The surface covered by this nanobody is mostly helical, with short loops and the edge of a strand alongside, and it mixes acidic side chains with hydrophobic ones. It belongs to a stress responsive A/B barrel domain from Cytophagales.

Target sequence: MFVHHVFFWLKSPNDATVRAEFTKALQELVTISTIRQSHIGIPAATNRPVVDNTYAFSLLLMFDNKADHDDYQDDPDHHRFIERCSAWWERVQVYDAVETD

Starting nanobody: QVQLVESGGGLVQPGRSLRLSCAASGYTVADHYSAWYRQAPGKQRELVASITESDVTHYADSVKGRFTISRDNGKNTVYLQMNSLKPEDTAVYYCNVDFSNYWGQGTQVTVSS

Predicted starting complex, target first:
């Protein structure tokens, strides 16, 4: 299992039109066939010193393996997502993880 | 720390060619996503071309067939070959590696008769 977890900060985080379009783009992105499971989220209503709740969107993707993750990155729909959305974000942070053992 | 330096821009006539270079330091371009963006005055920065860690390339419709992205791992450099330039290609061109927050000064491309 390969986990690809992406956090997006937006230039205008309170712009409702941008947020609606970004959500729609994420919903289309997660239909790429190599994705085993996905979650599209916003910061939960939690507020402790260890919680980073400053991002606008969380995208969690699970793949069977690294090769499926790499195929996702090569997919034309992944490029289209970046083409559509990259003008809206100011920061992206990625955490990639594999199972222990 | 990561530094990206764009170069190769200039003033050219329509139909001519330019090759842009993005020299990276503090970071290796091999096996990483890299992209060229451009921004014209009063417009948002737009994605022009990208190359994935598997060397798969993608292009915006407006430049498809005219521009080619490539990289030279030995020189730690990403290139954008721009052929058949049009006035609409006038912009400051920026490279970006791995979706980083680092943006250089860019390189100006002006296509004018």
């Amino acid at each position: 299992m390969f986990v690809h977890h992406v956090f997006f900060w937006l230039k205008s985080p309170n712009d409702a039109t941008v947020r609606a379009e970004f959500t729609k783009a994420l919903q289309e992105l997660v239909t790429i066939s190599t994705i085993r499971q996905s979650h599209i989220g916003i910061p939960a209503a939690t507020n402790r010193p260890v919680v980073d709740n400053t991002y606008a969107f969380s995208l969690l993707l699970m793949f069977d393996n690294k090769a499926d993750h790499d195929d996702y990155q090569d997919d034309p729909d992944h490029h289209r997502f970046i083409e559509r959305c990259s003008a809206w974000w100011e920061r992206v942070q990625v955490y990639d993880a594999v199972e222990t053992d | 720390q990561v530094q990206l330096v764009e170069s190769g821009g200039g003033l050219v006539q329509p139909g001519r060619s330019l090759r842009l270079s993005c020299a990276a330091s503090g970071y290796t371009v091999a096996d990483h996503y890299s992209a060229w963006y451009r921004q014209a005055p009063g417009k948002q920065r737009e994605l022009v071309a990208s190359i994935t860690e598997s060397d798969v390339t993608h292009y915006a419709d407006s430049v498809k067939g005219r521009f080619t992205i490539s990289r030279d791992n030995g020189k730690n450099t990403v290139y954008l070959q721009m052929n058949s330039l049009k006035p609409e290609d006038t912009a400051v061109y920026y490279c970006n590696v791995d979706f980083s927050n680092y943006w250089g000064q860019g390189t100006q491309v002006t296509v004018s008769s």

All structures here were computed, and so was every verdict on whether a swap strengthened, weakened or preserved binding; nothing was measured. Residues are numbered sequentially along each chain, without an antibody numbering scheme.

At the start, the nanobody's CDR2 loop lay over the target's D74, P76 and H79. Y33 in CDR1 and F99 in CDR3 met the target's I82, while framework residues covered its E83, S86 and A87. Each step was compared with the parent, the best design up to that point.

## Step 1: S50E and N101D

With S50E in CDR2 and N101D in CDR3, the modelled interaction got weaker. S50 had hydrogen-bonded to the target's H79, and N101 had rested against its R91. Acids look like reasonable partners for histidine and arginine, but the variant could not be placed reliably, leaving the loss unexplained. The starting design remained the parent.

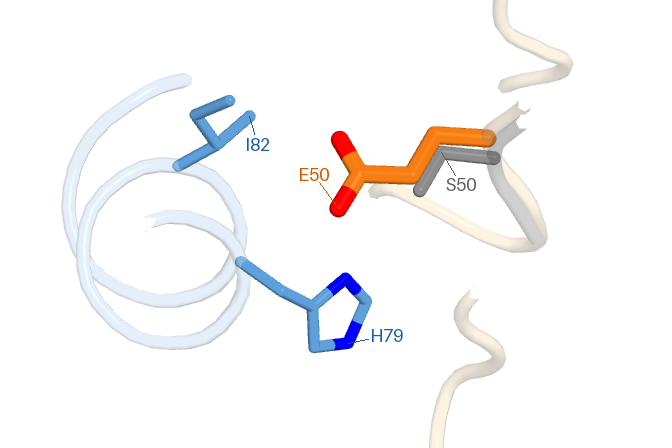
S50E beside the target's H79 and I82, with the old side chain gray, the new one orange and target residues blue. Dashes in these pictures mark polar contacts in a single prediction; the description keeps to bonds found in a majority of the models.

## Step 2: H58L and F99M

The variant with H58L in CDR2 and F99M in CDR3 scored far below the parent. H58 had hydrogen-bonded to the backbone of the target's D74 and leaned on P76 and H79; F99 had covered its I82 and W89. No dependable binding position emerged. Both swaps removed flat rings, which may have mattered, and neither was kept.

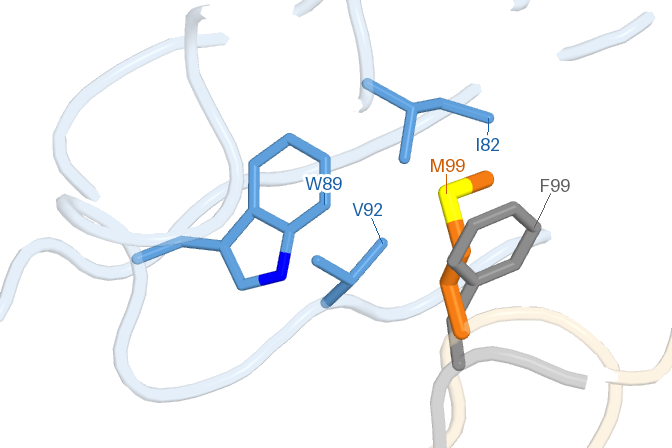
F99M with the target's I82, W89 and V92.

## Step 3: H58A and Y59H

Two neighboring CDR2 swaps, H58A and Y59H, gave a design expected to be a weaker binder. Alanine can neither make H58's side-chain hydrogen bond nor cover as much of the target's P76 and H79, whereas Y59 had only grazed H79. With the variant's placement uncertain, neither swap could be singled out. Both were dropped.

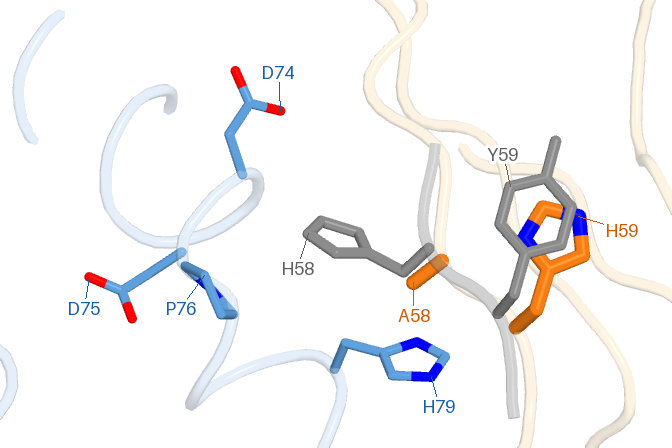
H58A and Y59H near the target's D74, D75, P76 and H79.

## Step 4: V56A and H58Q

V56A and H58Q, both in CDR2, made the modelled interaction much weaker. V56 had sat against the target's D74, and alanine offers less surface. Glutamine can hydrogen-bond like histidine but lacks its ring. The predicted complex was unreliable, so lost packing is only a possible cause. The parent stood.

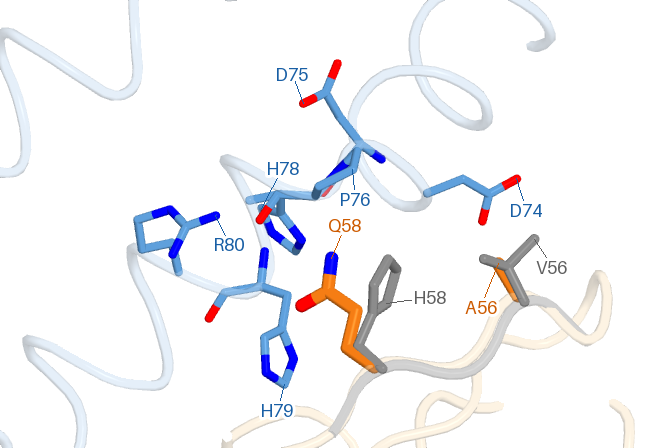
H58Q and V56A, overlaid on the parent's pose, near the target's D74, P76 and H79.

## Step 5: H32K and N101R

H32K in CDR1, paired with N101R in CDR3, scored far below the parent and was discarded. H32 had made no consistent contact, while N101 had adjoined the target's R91. A second arginine there might be repelled, although the variant had no settled position in which to check this.

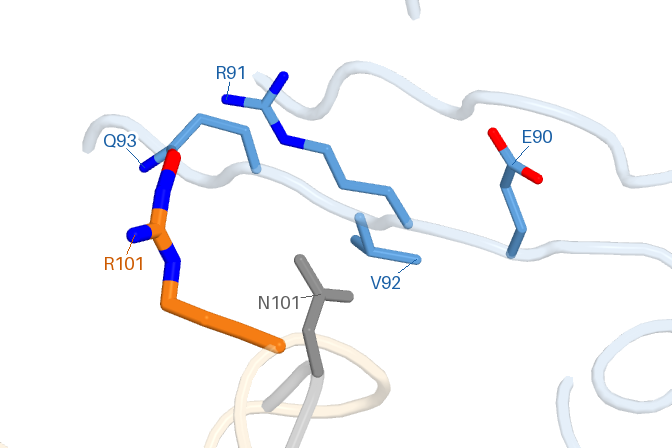
N101R with the target's E90, R91, V92 and Q93.

## Step 6: Y33A and S54G

After Y33A in CDR1 and S54G in CDR2, the design was expected to be a much weaker binder. These swaps removed the ring lying against the target's I82 and the hydroxyl bonded to its D74. Either loss could explain why no clear binding arrangement was found. Neither swap went forward.

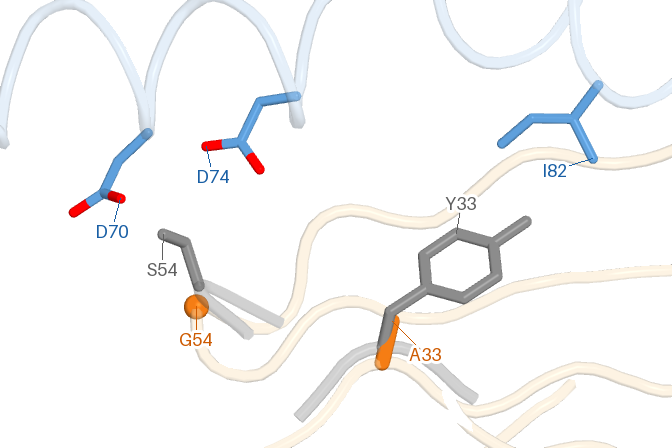
Y33A and S54G, overlaid on the parent's pose, with the target's D70, D74 and I82.

## Step 7: Y33T and S54Y

The modelled interaction got much weaker with Y33T and S54Y. Threonine probably has too little reach to replace the ring against the target's I82, and tyrosine would hold its hydroxyl much farther out than the serine that bonded to D74. The variant's placement was doubtful, and the parent was unchanged.

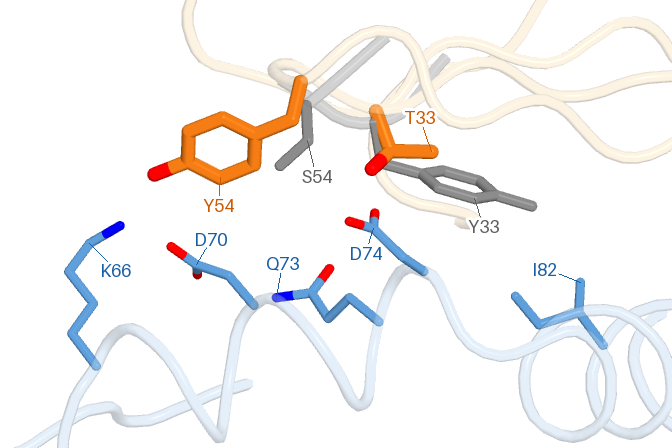
S54Y and Y33T, overlaid on the parent's pose, near the target's D70, Q73, D74 and I82.

## Step 8: D55G and H58F

With D55G and H58F in CDR2, the design scored far above the parent and replaced it. F58 gave up histidine's hydrogen bond but spread across the target's D74, D75, P76 and H79. The binder's S50 also lost its bond to H79, suggesting that close packing could outweigh these polar contacts.

Position 55 made no lasting contact before or after. Still, glycine may have eased the loop's turn or helped by removing a charge near an acidic surface, so the credit belongs to the pair.

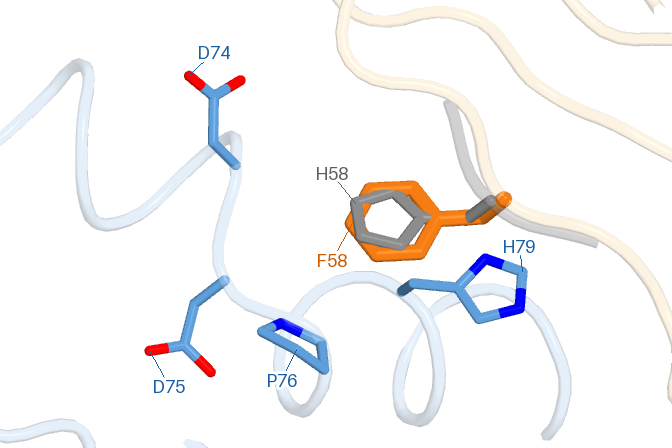
H58F against the target's D74, D75, P76 and H79.

## Step 9: S50E and N101D

On the new parent, S50E and N101D left the modelled interaction about the same. E50 reached the target's H79, which S50 now only skimmed, and both hydrogen-bonded and nestled against it. D101 stayed peripheral, near the target's E90 and R91. The binder's Y37 and Q44 regained contact with S86 and A87, while its F99 lost the target's W89.

The swaps were not kept. They had hurt in step 1, so their effect apparently depended on the surrounding residues.

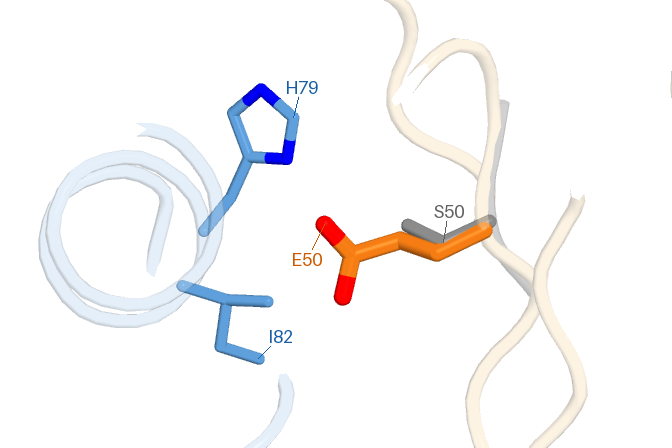
S50E with the target's H79 and I82.

## Step 10: S54P and F99Y

S54P in CDR2 and F99Y in CDR3 produced a design expected to be a far weaker binder. Proline cannot donate serine's hydrogen bond to the target's D74, and tyrosine adds a polar group to the ring that met its I82 and W89. Either could be costly, but no trustworthy complex was obtained. Both were dropped.

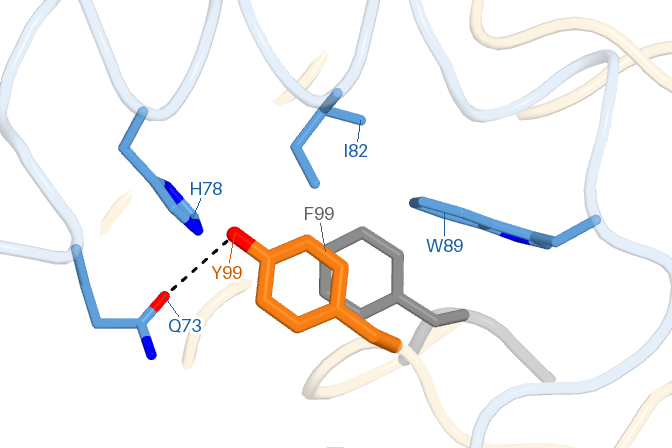
F99Y among the target's Q73, H78, I82 and W89.

## Step 11: F58S and Y59A

The CDR2 pair F58S and Y59A scored far below the parent and was set aside. S58 still met the target's H79 but no longer covered D74, D75 or P76. A59, like the tyrosine, only brushed H79. The binder's S50 recovered its bond to H79 and F99 reached the target's V92, yet these apparently could not make up for the missing rings.

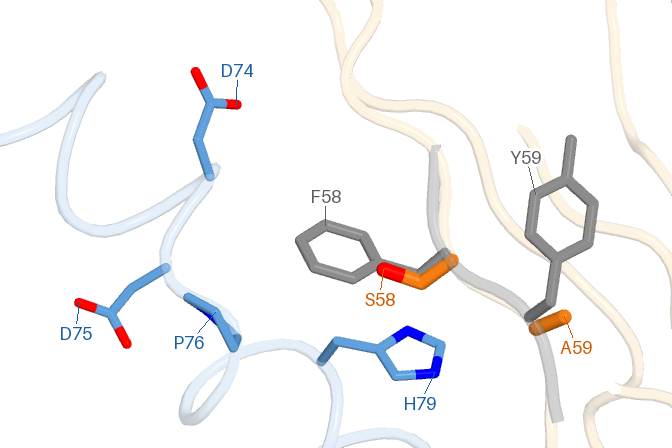
F58S and Y59A beside the target's D74, D75, P76 and H79.

## Step 12: Y33W, S50E and N101D

Combining Y33W with S50E and N101D made the modelled interaction stronger, giving a new parent. W33 lay against the target's I82 as tyrosine had, E50 hydrogen-bonded to H79, and D101 remained marginal. The binder's Y37 gained packing and a hydrogen bond with the target's S86. On the other hand, its F99 lost W89, and its R45 came near the target's similarly charged K11.

This variant differed from the neutral step 9 only by Y33W, which points to tryptophan as the gain in this setting. Its larger ring plausibly covers the hydrophobic I82 better.

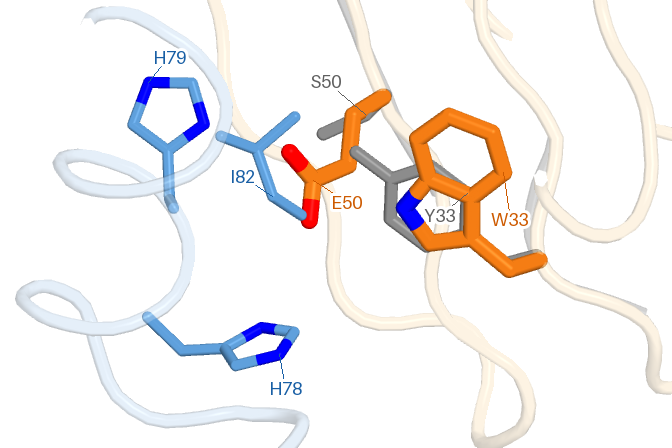
S50E and Y33W with the target's H78, H79 and I82.

## Step 13: V56I and D101K

With V56I in CDR2 and D101K in CDR3, the design was expected to be a weaker binder. I56 touched the target's D74 just as valine had. K101 lightly brushed the target's E90 and no longer reached R91, and the binder's R45 moved away from K11. These contacts offer no clear explanation, and the parent stayed.

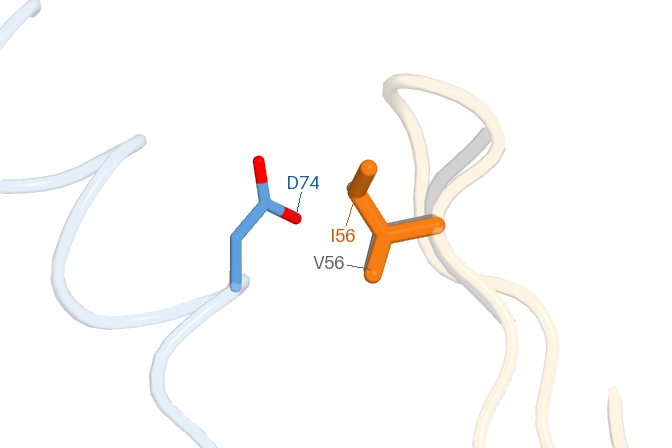
V56I next to the target's D74.

## Step 14: E53P and Y59W

E53P and Y59W in CDR2 scored above the parent and were carried forward. E53 had been close to the target's D70, acid beside acid; proline removed that charge and just grazed Q73. W59 hydrogen-bonded to the target's H79 through its backbone, where tyrosine had made only glancing contact.

Nearby, the binder's E50 settled against H79, while its A60 touched the target's E83 and its D61 made a backbone hydrogen bond to it. Less repulsion and a better-seated loop could both have contributed.

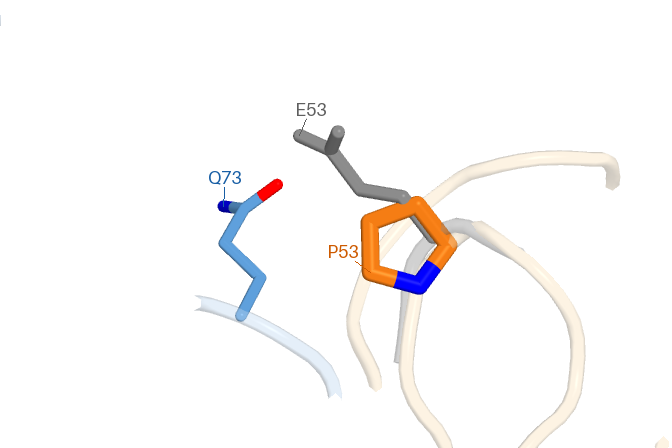
E53P near the target's Q73.

## Step 15: T52D, S54V and F58I

Three CDR2 swaps, T52D, S54V and F58I, left the modelled interaction much weaker. T52 and S54 had both hydrogen-bonded to the target's D74. Aspartate would likely repel that residue, valine has no side-chain donor, and isoleucine lacks the flat face that covered D74, P76 and H79. The variant could not be positioned with confidence and was dropped.

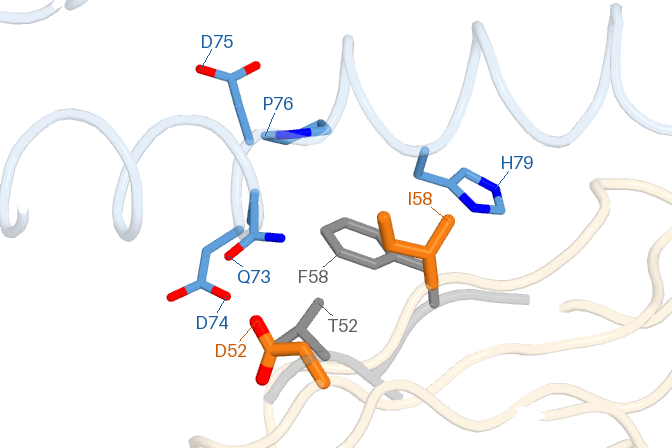
F58I and T52D, overlaid on the parent's pose, with the target's D74, D75, P76 and H79.

## Step 16: S54N and D101N

S54N in CDR2 and D101N in CDR3 scored about level with the parent, which was retained. N54 preserved the hydrogen bond to the target's D74, suggesting that another compact donor can stand in for serine. Position 101 hardly met the target's E90, with or without its charge.

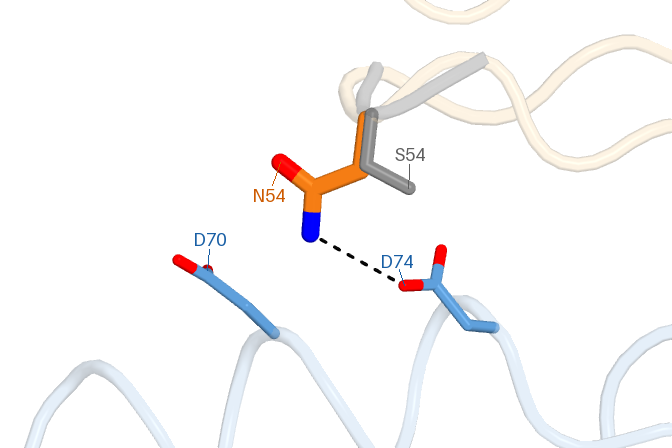
S54N with the target's D70 and D74.

## Step 17: W33V and E50L

The design carrying W33V and E50L was expected to be a much weaker binder. Valine offers the target's I82 far less surface than tryptophan, and leucine cannot make glutamate's hydrogen bond to H79. These remain inferences, since the predicted arrangement was unreliable. Neither swap was kept.

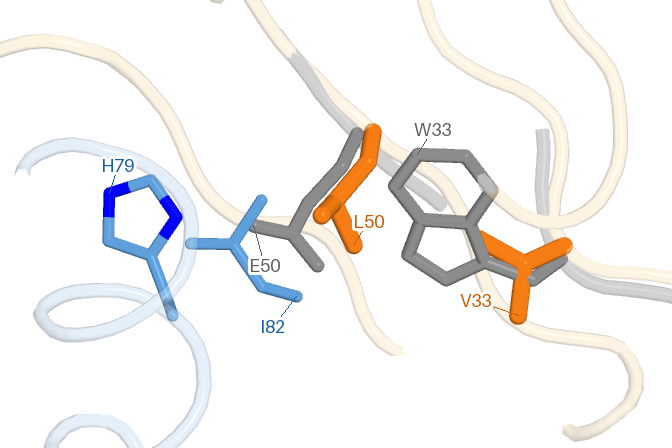
E50L and W33V, overlaid on the parent's pose, beside the target's H79 and I82.

## Step 18: W33Y and W59M

W33Y and W59M scored far below the parent and were discarded. Y33 still met the target's I82, but M59 lost the backbone bond to H79, and the binder's A60 and D61 lost contact with the target's E83. Methionine has the same backbone groups, so tryptophan's side chain may have helped position that stretch. The smaller ring at 33 could also have contributed.

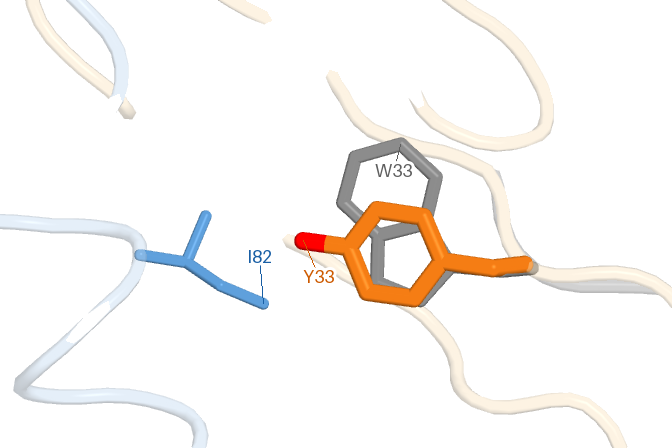
W33Y against the target's I82.

## What this target wants

The best design came from step 14 and scored far above the start, with a confidently predicted interface. It carried Y33W, S50E, E53P, D55G, H58F, Y59W and N101D.

Final nanobody: QVQLVESGGGLVQPGRSLRLSCAASGYTVADHWSAWYRQAPGKQRELVAEITPSGVTFWADSVKGRFTISRDNGKNTVYLQMNSLKPEDTAVYYCNVDFSDYWGQGTQVTVSS

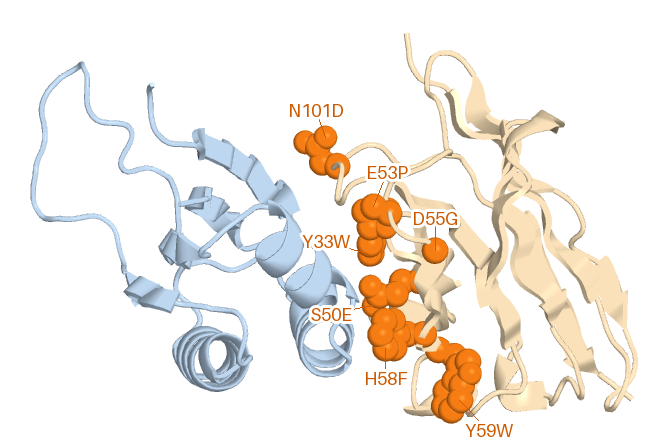
The final complex, with the target pale blue, the binder pale orange and side chains changed from the start shown as orange spheres.

The predictions favor aromatic cover for the target's helical face: phenylalanine at binder position 58 over D74, P76 and H79, tryptophan at 33 against I82, and the original F99 across I82, W89 and V92. They also favor compact hydrogen-bond donors facing the target's D74, with threonine at 52 and serine or asparagine at 54, and V56 alongside.

In the best model, the target's H79 was held by the binder's E50 side chain and W59 backbone, though glutamate was never shown to help alone. The framework completed the interface, with L47, A60 and D61 around the target's E83, Y37 at S86 and Q44 at A87.

The predictions argue against losing the rings at binder positions 33 and 58 or the donors facing D74. Both variants that removed an acid at 53 or 55 improved, and both with a positive charge at 101 declined. Because swaps came in groups, these are computed preferences that mostly cannot be assigned to a single residue.